Designing a nanobody against a DUF3515 domain-containing protein

The target is a DUF3515 domain-containing protein from Intrasporangiaceae.

Target sequence: MLSACTHAPEVALAPQASAPVCASAAWPASVSGNTRAATQPEDPSVAAWGDPAIIARCGMDPLAPTTQDCVTVDGVDWVVRPLSDGSAATTYGRDPAIEVLAPGTYGAVPLLLPAFTAVARSLPANGRHCS

Starting nanobody, numbered sequentially along the chain: QVQLVESGGGLVQAGDSLRLACAASGITDSNYVIGWFRQAPGKEREYIARITWSGGRPYYADSVKGRYTISRDNAKNTAYLQMNSLKPEDTANYYCAARHPFVRSDTVKAYEYWGQGTQVTVSS

This is the structural model for those sequences.
């Protein structure tokens, strides 16, 4: 029980974090039963939930075509990348893109992605889709 | 793969300064956090400092605040620990480590990647 030193997730802002669409991102109030957590820095383009934190960033540069797993959730395409202790999912076919980082304790990352559909749909499409 | 290699350890006298380096490779996520830990003989590994990889924001344990400075050089993919006013109590193996930002604590378990350590010995 020595987790009293819990701190806000420390997050780098994305390259296009200041884009108007990211400044107005309508992040969900909860993700997988977890409520919002403050981030360092605080910025409209980033959001976090829970402990350990699920972290979302708006303003990523669009992904190039890739052989990594691509999934469609609520009509939004995402590329999923494994991490050593979790997963990352980045919208495919949007500019700017959203990236979601999720620790492995919350299960498969596509199960979290419906919470981000509204924000993802607000991003301009560039015409590319999962194949 | 993330790989971490510490350097700069050695034998110094009390009151001296020493700079440790942590060369990192394979970092593909700009949000990694680099931490420094130390382990004195017969003791558990102790968190001492961390820095965010892309933002460069430093944090310190109370035991070293004011005497140690953590920094980062993105061009060299290297984090540094500057240790000033060294005391015999600072004698330890110093480890560099990395974790993802979704981990919200700085326990040993929180860090996934570890270097092999560099010994610092402070004589009186």
């Amino acid at each position: 029980m020595l987790s009293a030193c819990t701190h806000a997730p420390e997050v780098a802002l994305a390259p296009q974090a200041s884009a108007p669409v990211c400044a107005s991102a309508a992040w969900p109030a909860s993700v997988s039963g977890n409520t919002r957590a403050a981030t360092q820095p605080e910025d409209p383009s980033v959001a976090a939930w829970g402990d350990p934190a699920i972290i979302a960033r708006c303003g990523m540069d669009p992904l190039a075509p890739t052989t990594q797993d691509c999934v469609t959730v609520d009509g939004v395409d995402w590329v999923v990348r494994p991490l050593s202790d979790g997963s990352a999912a980045t919208t495919y076919g949007r500019d700017p893109a959203i990236e979601v980082l999720a620790p492995g304790t919350y299960g498969a990352v596509p199960l979290l992605l419906p919470a981000f559909t509204a924000v993802a749909r607000s991003l301009p499409a560039n015409g590319r889709h999962c194949s | 793969q993330v790989q971490l290699v510490e350097s700069g350890g050695g034998l110094v006298q009390a009151g001296d300064s020493l700079r440790l380096a942590c060369a990192a490779s394979g970092i593909t996520d700009s949000n990694y956090v680099i931490g420094w830990f130390r382990q004195a003989p017969g003791k558990e590994r102790e968190y001492i400092a961390r820095i965010t990889w892309s933002g460069g924001r430093p944090y310190y344990a109370d035991s070293v605040k004011g005497r140690y400075t953590i920094s980062r050089d993105n061009a060299k993919n290297t984090a540094y620990l500057q240790m000033n006013s060294l005391k015999p109590e600072d004698t330890a193996n110093y480890y560099c480590a990395a974790r993802h930002p979704f981990v919200r604590s700085d326990t040993v378990k929180a860090y996934e990647y570890w270097g092999q350590g560099t010994q610092v010995t402070v004589s009186s």

All structures and outcomes here are computed predictions, untested by experiment.

Is this binder improved by Thr52→Ile? It appears so, in the prediction. In the binder's CDR2 loop, Thr52 packs against the target's Glu10, while isoleucine reaches Val11 as well. The larger, nonpolar side chain probably covers this target loop better, although the binder's Glu112 stops packing against target Ser84. This design becomes the reference, the best so far and the base for further edits.

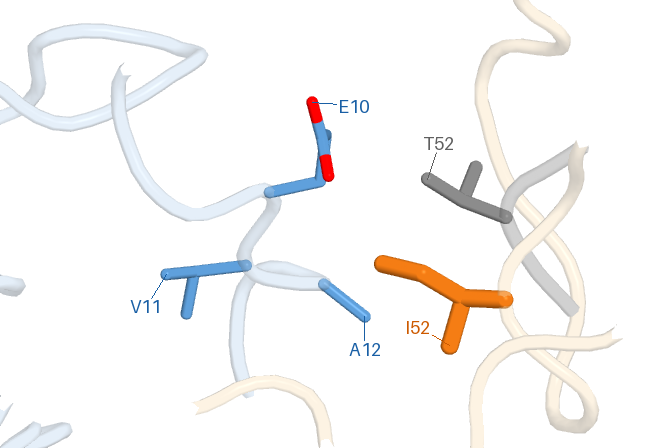
Thr52→Ile beside target Glu10, Val11 and Ala12, with the old side chain gray, the new one orange and target residues blue. The close-ups each come from a single predicted structure, whose polar contacts are dashed; the text goes by what most predictions agree on, which may be fewer bonds.

In what direction, if any, would Phe102→Trp move binding? Sharply upward, as modelled. At this CDR3 position, phenylalanine makes a backbone hydrogen bond with target Ala53 and lies against Ala53, Gly86, Ala102 and Pro103. Tryptophan keeps all of that and adds Leu83, Asp85 and Leu101. Its broader ring seems to fill a largely hydrophobic site that phenylalanine only partly occupies. Trp102 joins the reference.

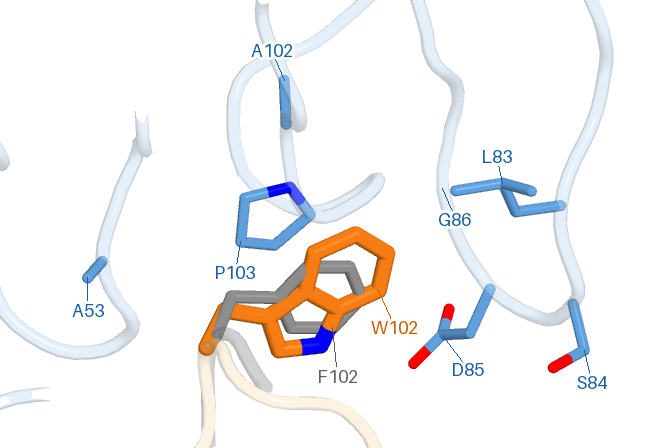
Phe102→Trp among target Ala53, Leu83, Asp85, Gly86, Ala102 and Pro103.

Is binding preserved in the Tyr59→Phe variant? Yes, predicted binding is essentially preserved. Either ring rests against target Glu10 from CDR2, which suggests that the tyrosine hydroxyl contributes little. With nothing gained, the reference keeps Tyr59.

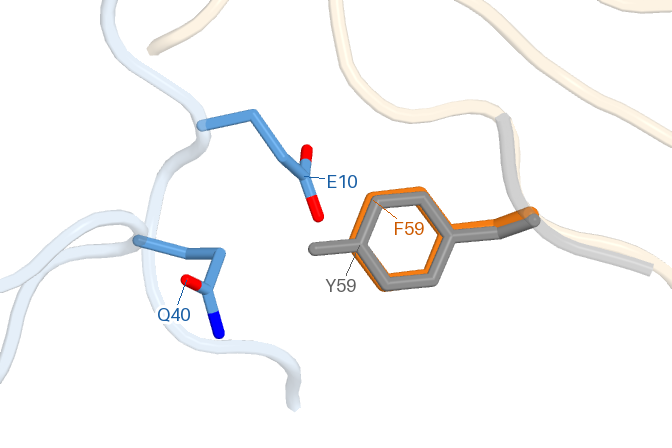
Tyr59→Phe with target Glu10 and Gln40.

What happens when the binder carries Arg104→Lys? Predicted binding deteriorates badly. In CDR3, Arg104 hydrogen-bonds to the backbones of target His7 and Gly50 and packs against Pro9 and Asp51. Lysine retains only the backbone-to-backbone bond with His7 and the Pro9 contact. Despite some new packing elsewhere, the binder's Trp102 also loses its bond to target Ala53. Positive charge alone seems a poor substitute for arginine's flat guanidinium group, which can donate hydrogen bonds in several directions. Arg104 stays.

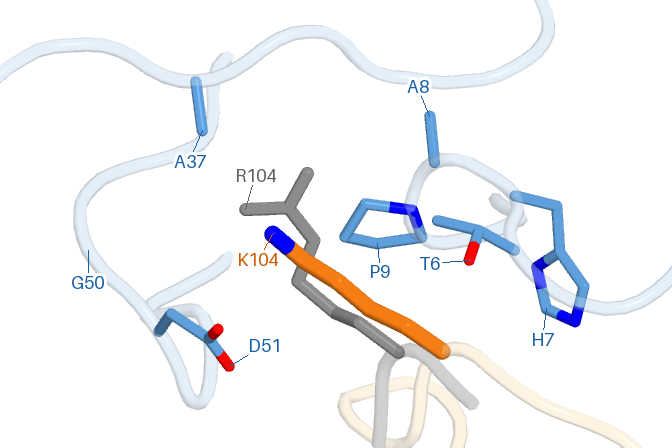
Arg104→Lys with target His7, Pro9, Gly50 and Asp51.

How would you characterise the impact of His100→Gly on the bound state? It is expected to be severely destabilised. His100, in CDR3, packs against target Ser84 and hydrogen-bonds to both its side chain and its backbone. With glycine, the binder has no reliably predicted placement, so new contacts cannot be read. Removing the side chain plausibly costs an anchor and loosens the loop. The edit is dropped.

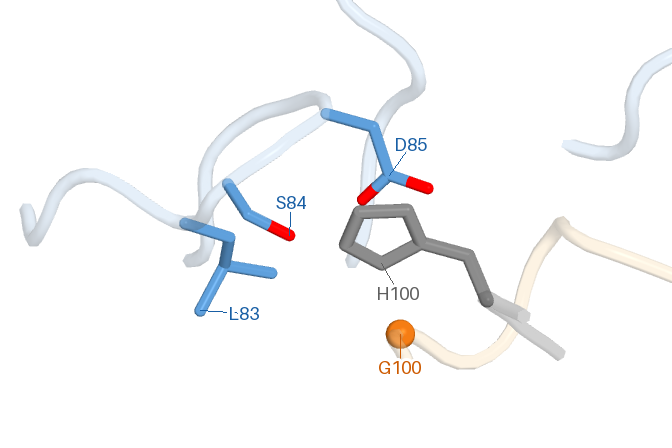
His100→Gly with target Leu83, Ser84 and Asp85.

Is the binder improved by Asp29→Pro? It appears not; predicted binding worsens greatly. Asp29, in CDR1, lies against target Leu83, whereas proline makes no consistent contact. The binder's Asn31 gains a hydrogen bond to target Arg81. These changes hardly explain so large a fall, though proline's constrained backbone may reshape the loop. The reference keeps Asp29.

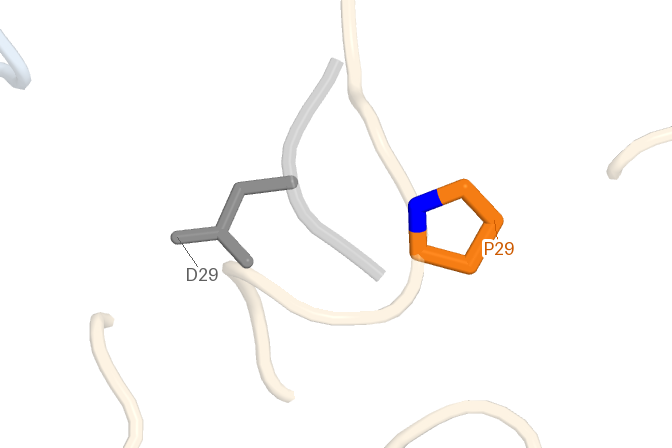
Asp29→Pro, with the old binder laid onto the new pose and no target residue close enough to draw.

Which way, if any, would Ser30→Glu move binding? Upward, according to the prediction. Serine at this CDR1 position has no lasting contact with the target. Glutamate packs against target Ala12 and forms a salt bridge with target Arg57, while the binder's Ile52 trades Val11 for Ala12. The likely benefit is an acidic side chain long enough to reach a previously unused positive charge. Glu30 is carried into the reference.

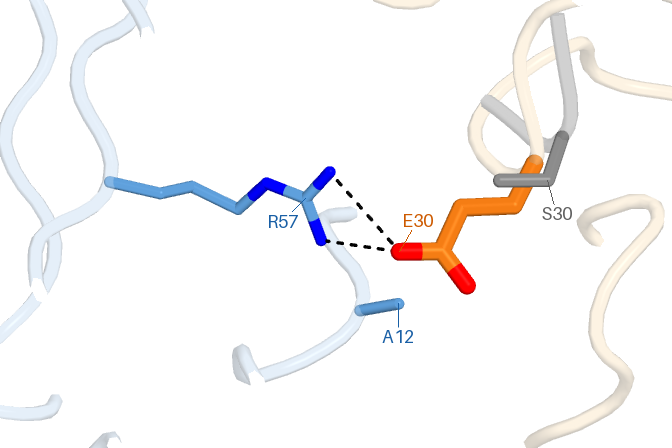
Ser30→Glu with target Ala12 and Arg57.

Does the Tyr59→Gln variant preserve binding? No, modelled binding is reduced. Glutamine only grazes target Glu10, where tyrosine packs against it. The binder's Glu30 and Asn31 also lose their hold on target Ala12, and new contacts with target Val11, Pro41 and Leu101 evidently do not compensate. Since phenylalanine is tolerated, the aromatic ring is probably what counts here. Tyr59 stays.

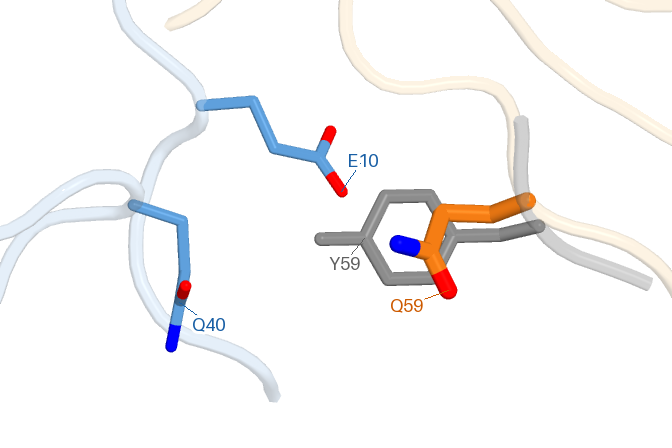
Tyr59→Gln with target Glu10 and Gln40.

What happens with Arg104→Lys now that the reference contains Glu30? Predicted binding again deteriorates steeply. This time lysine keeps the Gly50 hydrogen bond and the Asp51 packing, but it loses target Thr6 and the side-chain bond to the His7 backbone. The binder's Glu30 and Ile52 leave target Ala12, and its Asp29 comes near the like-charged target Glu99. Both lysine designs lack that extra bond to His7, which points to a specific need for arginine's shape. The reference is unchanged.

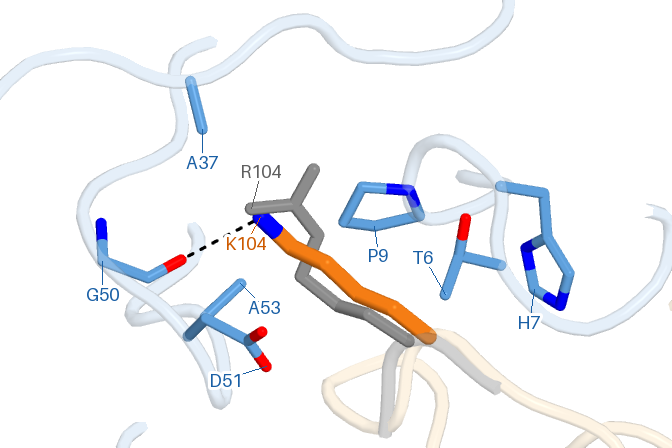
Arg104→Lys with target Thr6, His7, Pro9, Gly50 and Asp51.

How does Ser54→Gly affect the bound state? The computed complex is destabilised. Ser54, in CDR2, only brushes target Ala12, and glycine has no regular contact. Meanwhile the binder's Asn31 picks up target Leu101 and its Ile52 picks up Val11. The contacts do not clearly account for the decline; added flexibility in the loop is one possibility. Ser54 is retained.

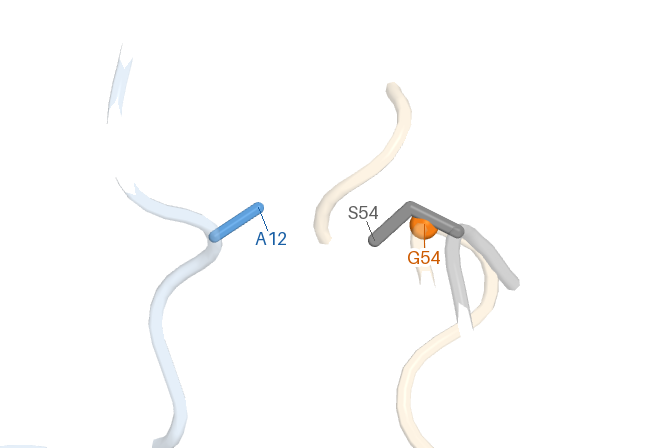
Ser54→Gly beside target Ala12.

Is the binder improved by Arg99→Lys? It appears not; predicted binding hardly changes. In CDR3, Arg99 hydrogen-bonds to target His7 and forms a salt bridge with Glu10, and lysine keeps only the His7 bond. Elsewhere, the binder's Asp29 gains a salt bridge with target Arg81 and packing on Leu101, but nears Glu99. The binder's Pro101 and Asp106 lose contact with target Ile55 and His7, respectively. Gains and losses may cancel, and this Glu10 salt bridge seems dispensable. The reference keeps Arg99.

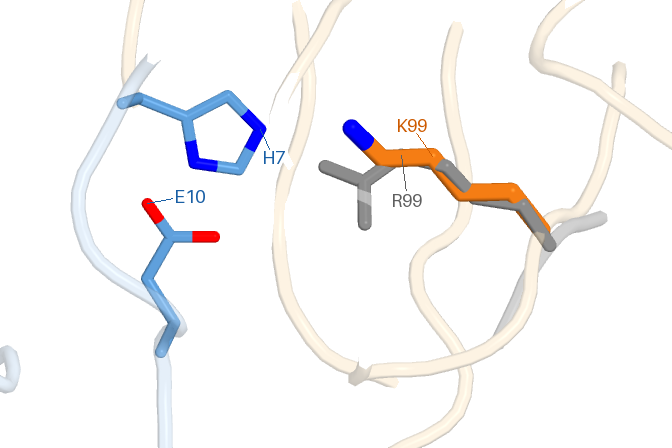
Arg99→Lys with target His7 and Glu10.

In what direction, if any, would Pro101→Gly move binding? Far downward, in the model. This CDR3 proline sits against Ile55 on a target strand, and the glycine variant finds no dependable pose. The lysine design just above loses the same contact without harm, so proline's rigidity may matter more, perhaps by holding the neighbouring His100 and Trp102 in place. Pro101 stays.

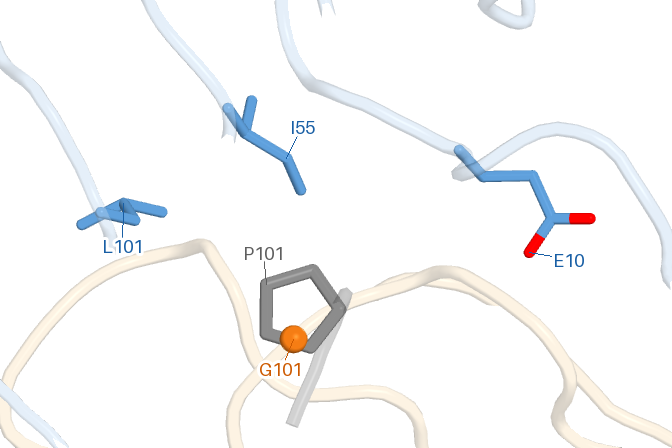
Pro101→Gly, laid onto the earlier design's pose, with target Glu10, Ile55 and Leu101.

Is binding preserved with Asn31→Ile? No, it is predicted to be greatly reduced. From CDR1, Asn31 hydrogen-bonds to the backbone of target Ala12. Isoleucine's side chain cannot do so and packs against Leu83 instead, while the binder's Glu30 loses both Ala12 and its salt bridge with target Arg57. Asparagine probably helps position this whole stretch of the loop. The edit is set aside.

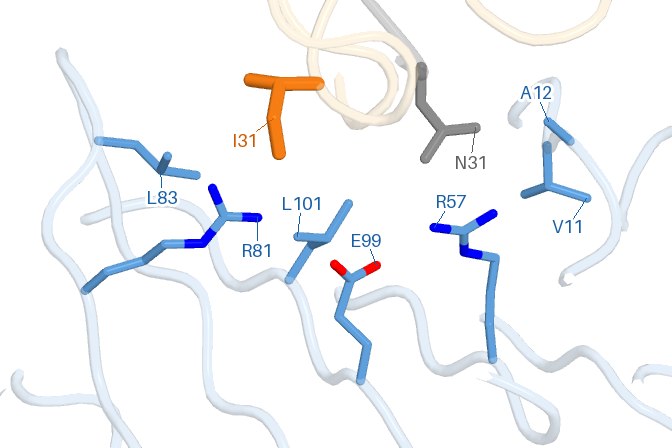
Asn31→Ile with target Ala12, Arg57, Arg81 and Leu83.

What happens when the binder carries Glu30→Leu? Binding is expected to deteriorate. Leucine gives up the packing on target Ala12 and the salt bridge with Arg57, finding no steady partner, though the binder's Ile52 regains target Val11. Both small, polar serine and bulky, nonpolar leucine trail glutamate, which supports the idea that negative charge supplies the advantage. Glu30 remains.

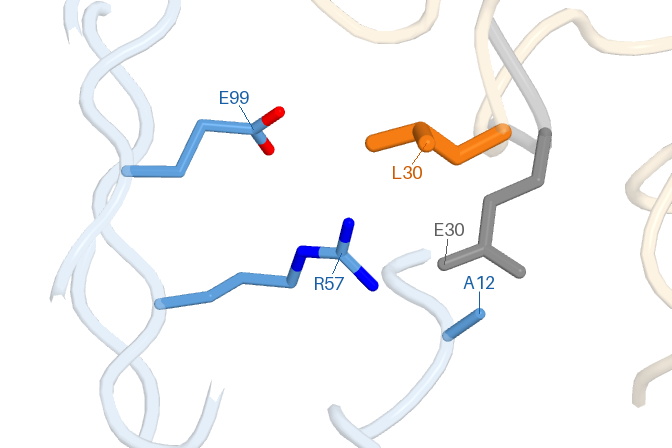
Glu30→Leu with target Ala12, Arg57 and Glu99.

How would you describe the effect of Ile52→Asn on the bound state? It is destabilised in the prediction. Asparagine exchanges isoleucine's packing against target Glu10 and Ala12 for a hydrogen bond to the Glu10 backbone. With threonine also ranking below isoleucine, nonpolar coverage appears to be worth more here than a polar group. The reference keeps Ile52.

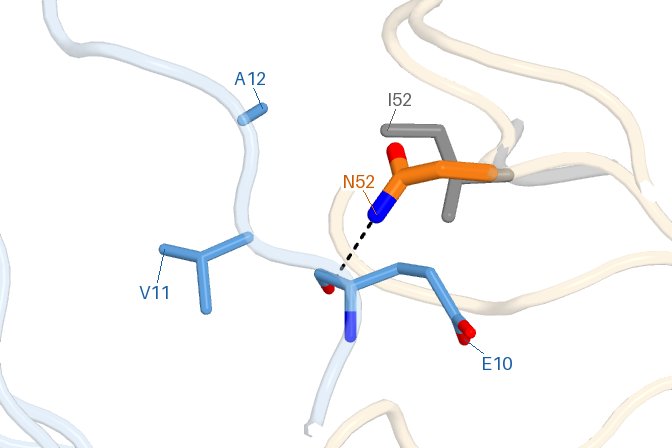
Ile52→Asn with target Glu10, Val11 and Ala12.

Is the binder improved by Arg99→Asn? It appears not; predicted binding becomes much worse. Where arginine engages target His7 and Glu10, asparagine leaves the binder without a trustworthy pose. Since lysine is tolerated, the position seems to need a long, positively charged side chain, although these designs cannot separate length from charge. Arg99 stays.

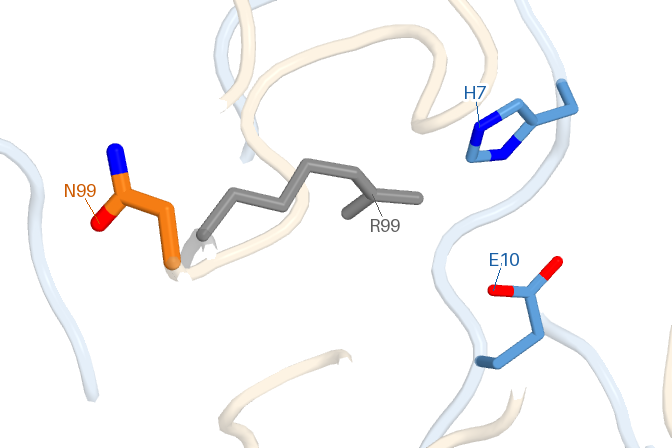
Arg99→Asn, laid onto the earlier design's pose, with target His7 and Glu10.

The best design overall combines Ser30→Glu, Thr52→Ile and Phe102→Trp. It is predicted to bind far better than the starting nanobody, with a confidently modelled interface.

Final sequence: QVQLVESGGGLVQAGDSLRLACAASGITDENYVIGWFRQAPGKEREYIARIIWSGGRPYYADSVKGRYTISRDNAKNTAYLQMNSLKPEDTANYYCAARHPWVRSDTVKAYEYWGQGTQVTVSS

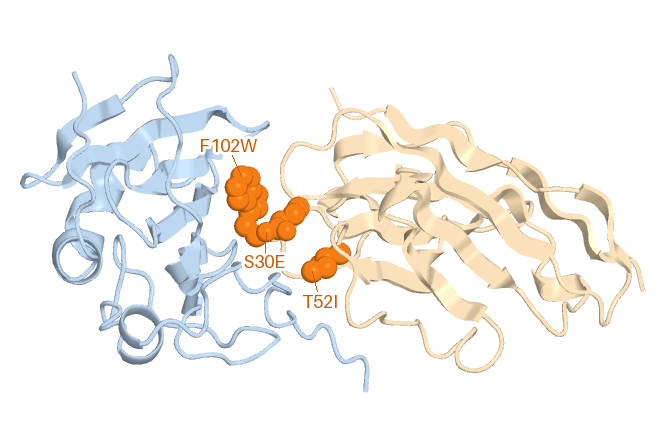
The whole final complex, with the target pale blue, the binder pale orange and the side chains that differ from the start as orange spheres.

The predictions favor a binder anchored by CDR3. They favor tryptophan at 102 to fill the site lined by target Ala53, Leu83, Leu101 and Pro103, and arginine at 104 to bond with the backbones of target His7 and Gly50. Alongside these, they favor histidine at 100 for target Ser84, a rigid proline at 101 over target Ile55, and arginine or lysine at 99 beside target His7.

Along the target's loop from Glu10 to Ala12, the predictions favor nonpolar isoleucine at binder position 52, an aromatic ring at 59 and hydrogen-bonding asparagine at 31, with glutamate at 30 to pair with target Arg57. They argue against glycine at 54, 100 or 101, proline at 29, lysine at 104 and a short, neutral residue at 99. They also disfavor swapping the polar side chains at 30 and 31 for hydrophobic ones, or the packing side chains at 52 and 59 for amides.